How can an antibody hold a surface where greasy side chains lie next to charged and polar ones? This site on the UEV domain of human tumor susceptibility gene 101 protein mixes helical valines, a proline and tyrosines with histidines, lysines and acidic residues. A binder must cover the nonpolar parts without leaving buried polar groups unpaired.

Target sequence: AVSESQLKKMVSKYKYRDLTVRETVNVITLYKDLKPVLDSYVFNDGSSRELMNLTGTIPVPYRGNTYNIPICLWLLDTYPYNPPICFVKPTSSMTIKTGKHVDANGKIYLPYLHEWKHPQSDLLGLIQVMIVVFGDEPPVFSRP

Starting antibody Fv: VH: QVQLQESGPGLVKPSETLSLTCTVSGFSVSDYSLHWVRQAPGKGLEWLGVINSSGETFYNTPFTSRLTISVDTSKNQFSLKLSSVTAADTAVYYCARLEHGAFAHWGQGTLVTVSS VL: EIVLTQSPDFQSVTPKEKVTITCRASQSVLNFLHWYQQKPDQSPKLLIKHAGTLQSGIPSRFSGSGSGTDFTLTINSLEAEDAATYYCQQDLAYPPTFGQGTKLEIK

Backbone model:
């Protein structure tokens, strides 16, 4: 498991480091398959920043079964005052199912993200919303 | 002292474009999302779409081909354009702002009638 | 899309009685369910957000409860000024949707 001190190092350049670490600890404690990863994020203008993401699966009940849905939550260096950038990350055995909440690139769209407002919005709340929305409209399906 | 006020023509001919403006005060358009909701006479409320502070929009599915929501930060205003209108688009149009996920602030509404 | 079904559509009520309005969602909306009051020729007015949080300036006779799919708005002692149409609304998923409305009139 990633220690709090390791998280502090990952987000050393973030504006709100203590808030970001606290929420990350809460998430990885409850969602064991999400792991913090430091990686380069390329923005639409071509610029890049080294940002922490939470990558792995979340458990989504669907029609009596639980499916492990692969996601990646990128935390901007202004987190929690701006929402994460969220993707469904299909494995080679899956394909993205596009819809109102997931585009062809896997980017996730939700009212919770669009209306994000700290401190009422947080990562735990976001994951709860994802689980319910994806439990109705799964964002991936198995490749034939 | 958050205030929103819709303005625009009250009568629009079929097939033309309905165009409305929401003028806001007591907050900056750069800090909040703005929603448009309408209500046909004697009917319920129907959400049309939203624009957030970064200019991203999301439209209700029946309107995706006809609706444009925009923001003008220099005038502290939001705009709605709905093309190819019919009598079914006759409604009171509201602009509204969320507070913690709920529509806490509404304009007074403006009736738009679509008629020849 | 999430359909919200209110019950009843219409109710004629005597002052001082308890009124209960229900809202059922076609799928879970967690606590992302809000209640509005609308009087004739007026904009909707937010009463309750997130199922149970009473808004500032709203009389304490109004309360809300529920989570998931089943929600209730209660007016514990109806007053004449409460004659209005009431709407529930969800913002869990796109598009945000409203219930069809419940009209209360004074008997």

All structures and effects on binding here are computed predictions, not measurements. Numbering runs sequentially along each chain. Binder residues are marked VH or VL, and unmarked residues belong to the target. The starting design is the current lead until a variant outranks it.

Trial 1. Does the antibody bind better with VH N52Y and VL A93I?

Prediction: No, worse, and neither replacement is kept. VH Tyr52 lies against His114 as the asparagine did, and VL Ile93 rests on His101 and Val133, which alanine only grazed. Hydrogen bonds form elsewhere, but the one from VH His35 to Glu115 disappears. The added bulk may shift the antibody away from that carboxylate.

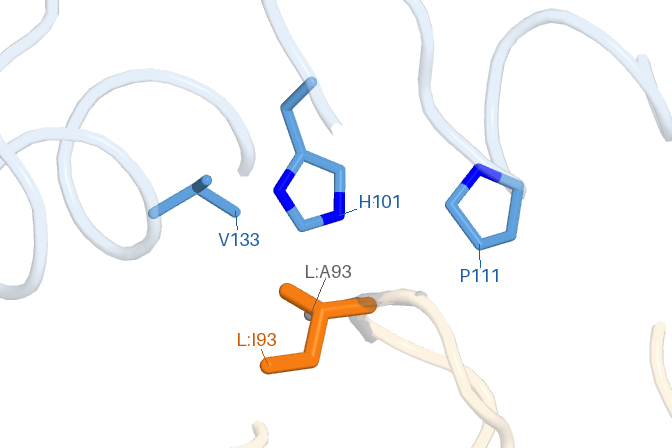
VL A93I near His101, Pro111 and Val133, with the old side chain gray, the new one orange and target residues blue. The close-ups each come from a single predicted structure, whose polar contacts are dashed; the text follows the consensus of the predictions, so the two can differ.

Trial 2. Would VH F58Q with VL L92W and A93S be a step backward?

Prediction: Yes, binding worsens greatly, and the current lead stands. VL Leu92 in CDR-L3 had covered Val129, Val132 and Val133, while the other replaced residues made only glancing contact. The variant cannot be placed reliably on the target. Tryptophan may be too large for the valine patch, but the replacements cannot be judged separately.

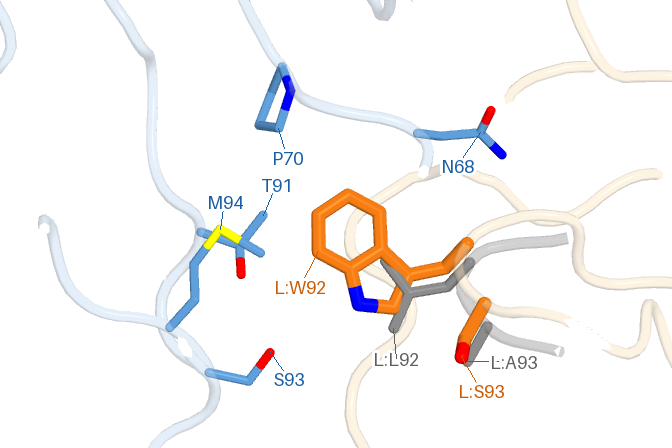
VL L92W and A93S, with the earlier binder superposed on the new pose, near Asn68, Pro70, Thr91, Ser93 and Met94.

Trial 3. How do VL F32Y and D91S affect recognition of the target?

Prediction: Recognition suffers, so the pair is set aside. Little changes locally: VL Tyr32 keeps the ring contacts with Tyr112 and Val129, and VL position 91 still skims Pro111. However, VH Ser33 and VH His35 lose their hydrogen bonds to Glu115, which suggests an indirect cost across the interface.

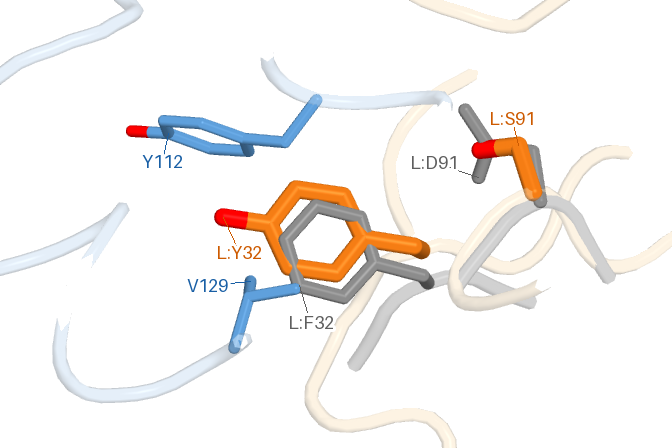
VL F32Y and D91S, shown with Tyr112 and Val129.

Trial 4. Is binding better with VH V50Q plus VL F32L and Y94I?

Prediction: No, far worse, and none is retained. VL Ile94 keeps a backbone hydrogen bond to His101 but lacks the tyrosine's reach to Tyr109 and Leu110. VL Leu32 hardly meets Tyr112 and Val129, VH Gln50 loosens the contact with His114, and the hydrogen bonds to Glu115 vanish again. Smaller aliphatic groups probably cannot cover what the aromatic rings did.

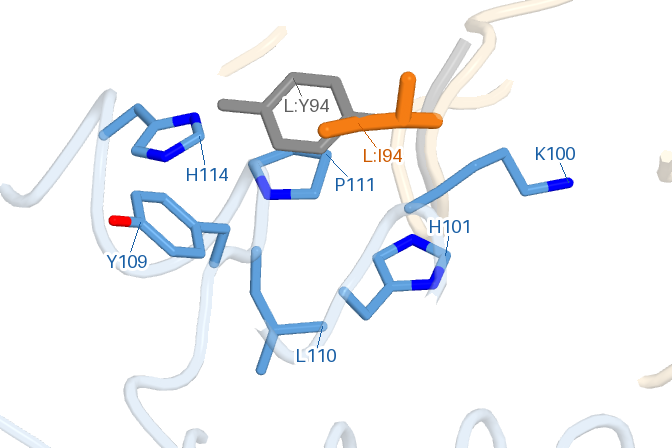
VL Y94I among Lys100, His101, Tyr109, Leu110, Pro111 and His114.

Trial 5. Would VL D91S and P96L set this binder back?

Prediction: No, they are a step forward, and both enter the current lead. VL Pro96 had no lasting contact, whereas leucine settles against Pro111. VL Tyr94 also gains a hydrogen bond to His114. Since VL Ser91 only brushes Pro111, as aspartate did, the new nonpolar contact is the likelier cause, though it is not tested alone.

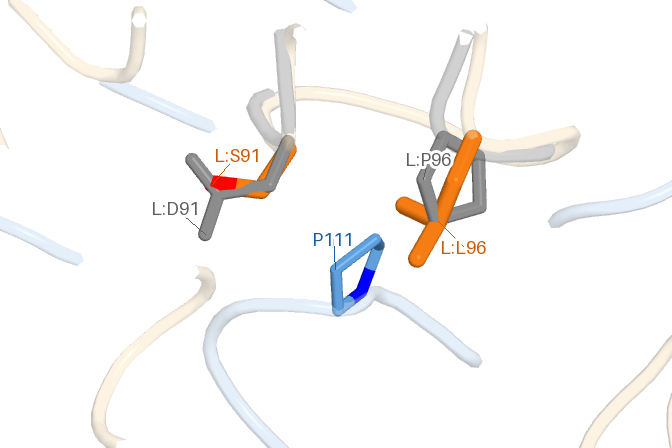
VL D91S and P96L beside Pro111.

Trial 6. What do VH F58W and VL L92I do to recognition?

Prediction: It looks essentially the same, and the current lead is unchanged. VH Trp58 lies on Tyr109 and His114, just as phenylalanine does in the current lead. VL Ile92 keeps Val129 and trades Val133 for Val132. Similar chemistry seems to do a similar job.

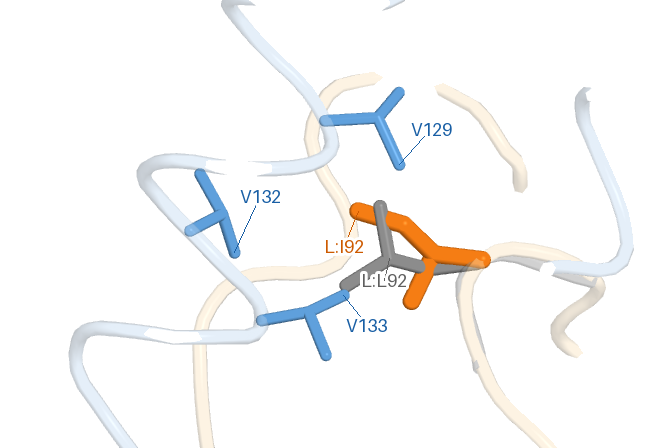
VL L92I beside Val129, Val132 and Val133.

Trial 7. Does the antibody bind better with VH F58Y, H100N and A102K?

Prediction: No, worse, so the set is dropped. VH Tyr58 exchanges packing on Tyr109 and His114 for a hydrogen bond to the Lys100 backbone. VH Asn100 sits more closely against Gln120 than histidine did, and VH Lys102, like alanine, finds no steady partner. VH Ser33 loses its hydrogen bonds. These mixed changes do not identify the cause.

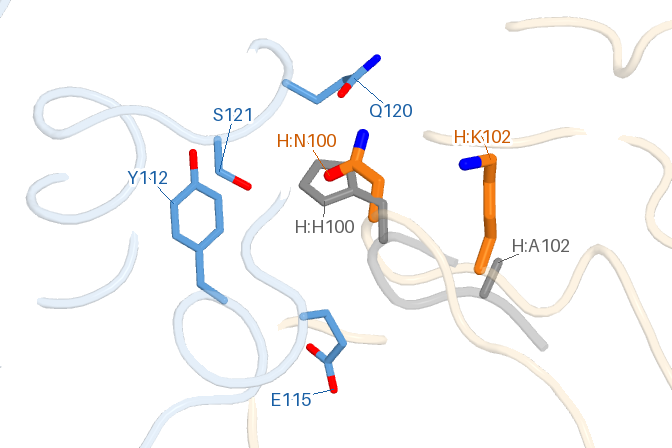
VH H100N and A102K, shown with Tyr112, Glu115, Gln120 and Ser121.

Trial 8. Would VH S33A with VL F32Y be a step backward?

Prediction: No, more like standing still, and neither is adopted. VH Ala33 gives up serine's hydrogen bonds to Glu115 and the His114 backbone, while VL Tyr32 preserves the contacts with Tyr112 and Val129. New hydrogen bonds from VH His100 to Gln120 and VL Gln27 to Asp136 may compensate, or the serine may simply contribute little.

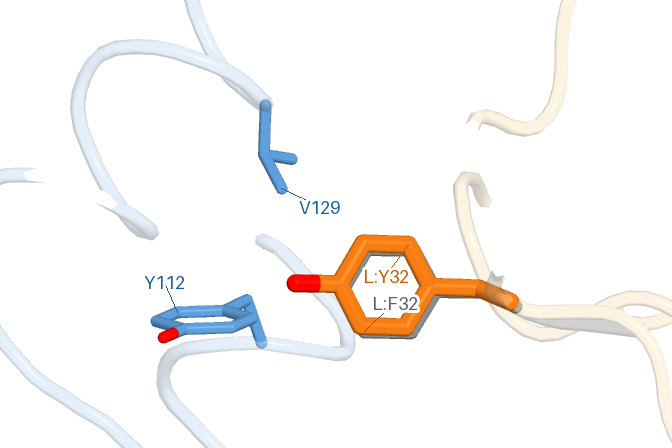
VL F32Y next to Tyr112 and Val129.

Trial 9. How does recognition respond to VH S33A and H100N?

Prediction: It probably suffers, and the current lead stays. The hydrogen bonds of VH Ser33 are again lost, and VH Asn100 grazes Lys117 and Gln120 where histidine grazed Glu115 and Gln120. Because VH S33A is tolerated in trial 8 and VH H100N also appears in trial 7, suspicion falls on the asparagine, although its contacts offer no clear reason.

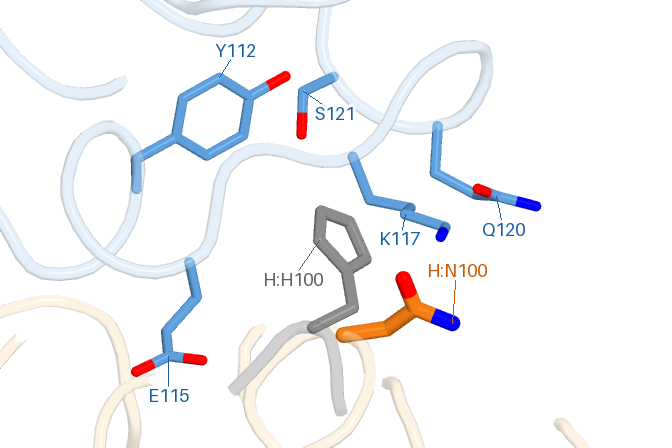
VH H100N, shown with Tyr112, Glu115, Lys117, Gln120 and Ser121.

Trial 10. Do VH E56Y and H100Q make the antibody bind better?

Prediction: No, about the same, and they are not carried forward. VH Tyr56 gives up glutamate's salt bridge to Lys107 but stays on Tyr109, adds contact with His114 and hydrogen-bonds to the Lys100 backbone. VH Gln100 leans on Lys117, replacing histidine's faint contacts. Gains and losses appear to cancel.

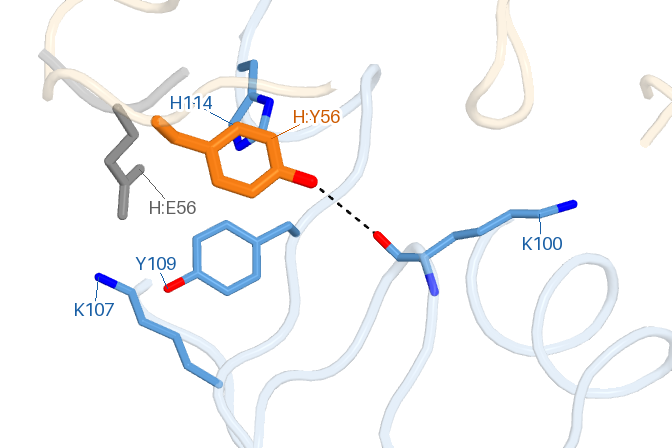
VH E56Y among Lys100, Lys107, Tyr109 and His114.

Trial 11. Would the binder lose ground with VH F58Y and G101L?

Prediction: No, it gains ground, and both join the current lead. VH Gly101 in CDR-H3 scarcely reached Glu115, but leucine fits against Pro111, Tyr112 and Glu115. VH Tyr58 again trades its ring contacts for a hydrogen bond to the Lys100 backbone. That tyrosine also occurs in the weaker trial 7 variant, so filling the space beside Pro111 is the more plausible source of the gain, though both may help.

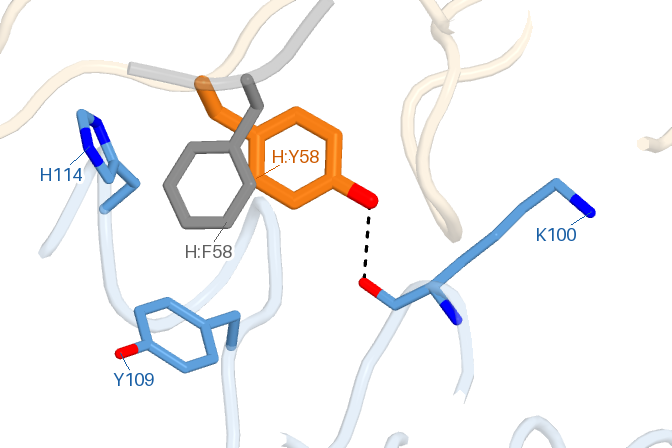
VH F58Y near Lys100, Tyr109 and His114.

Trial 12. What is the effect on recognition of VH S33A and N52S with VL Q55H?

Prediction: Recognition improves slightly, and all three pass into the current lead. VH Ala33 loses the hydrogen bond to the His114 backbone, VH Ser52 keeps asparagine's contact with His114, and VL position 55 has no steady contact before or after. Hydrogen bonds appear from VH Glu56 to His114 and from the VH Asp31 backbone to Lys117. Smaller side chains may let these loops settle a little differently.

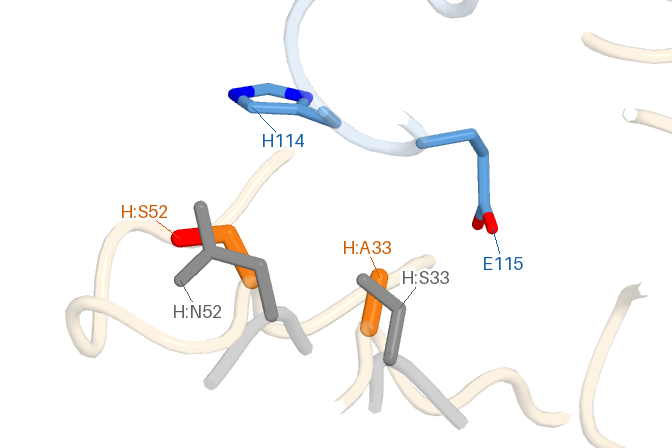
VH S33A and N52S beside His114 and Glu115.

Trial 13. Is the target bound better with VH A33S and VL Y94F?

Prediction: No, about the same, so the current lead holds. VL Phe94 loses the hydrogen bond to His114 but retains tyrosine's broad packing and its backbone bond to His101. VH Ser33 regains its bond to the His114 backbone. Alongside trial 4, this suggests that the ring matters more than its hydroxyl.

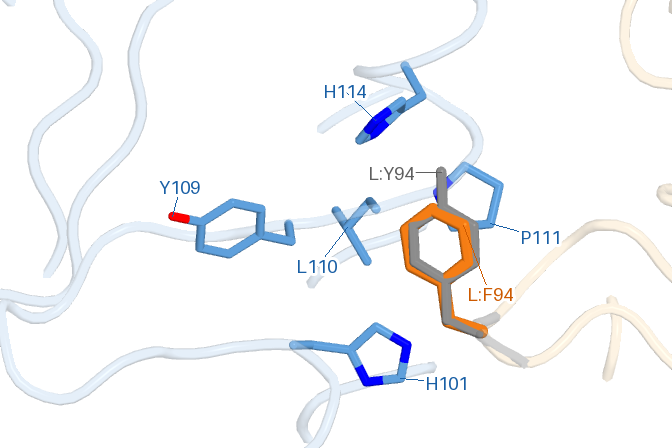
VL Y94F among His101, Tyr109, Leu110, Pro111 and His114.

Trial 14. Would VH S52D and VL H55E be a setback?

Prediction: No, binding stays about level, and neither is kept. VH Asp52 touches His114 as serine did, and VL Glu55, like histidine, has no lasting target contact. Neither new charge forms a salt bridge with the target, which may explain the indifference.

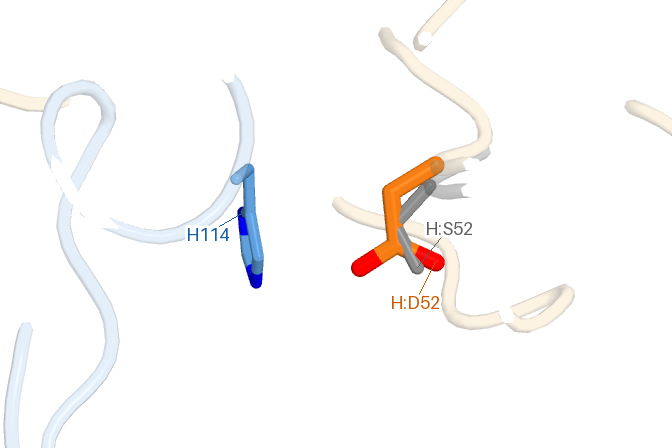
VH S52D next to His114.

The best design overall is that of trial 12, predicted to bind far better than the start, with a confidently modelled interface. It carries VH S33A, N52S, F58Y and G101L, and VL Q55H, D91S and P96L.

Its sequence: VH: QVQLQESGPGLVKPSETLSLTCTVSGFSVSDYALHWVRQAPGKGLEWLGVISSSGETYYNTPFTSRLTISVDTSKNQFSLKLSSVTAADTAVYYCARLEHLAFAHWGQGTLVTVSS VL: EIVLTQSPDFQSVTPKEKVTITCRASQSVLNFLHWYQQKPDQSPKLLIKHAGTLHSGIPSRFSGSGSGTDFTLTINSLEAEDAATYYCQQSLAYPLTFGQGTKLEIK

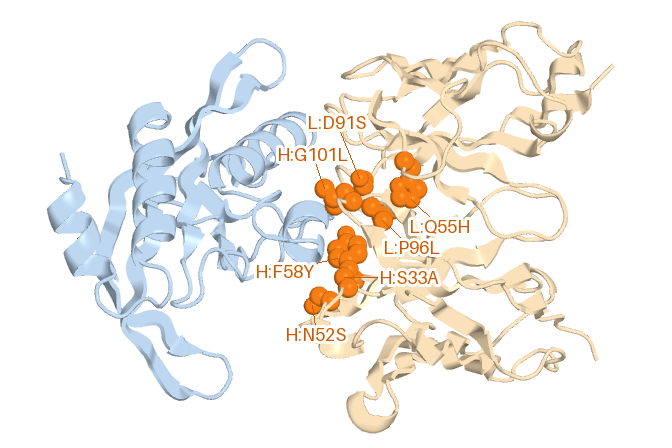
The whole final complex, with the target pale blue, the binder pale orange and side chains that differ from the start as orange spheres.

What does this target want from a binder? The predictions favor nonpolar cover around Pro111, supplied by leucines at VL 96 and VH 101, although each arrives with a companion replacement. They favor aromatic rings at VL 94, reaching His101 and Tyr109 through Pro111, and at VL 32, against Tyr112 and Val129. The helical valines suit medium aliphatic side chains, namely VL Leu30 and leucine or isoleucine at VL 92.

Around this core, the favored design pairs VH His35 with Glu115, VH Glu56 with Lys107 and His114, and VH Tyr58 with the Lys100 backbone. The Glu115 bond looks especially worth preserving, since it is lost in several weaker variants. Small residues serve at VH 33 and VH 52, and VL 55 appears permissive. On the evidence of combined replacements, the predictions argue against bulky rings at VL 92 or VH 52, asparagine at VH 100, and removing the rings at VL 32 and VL 94.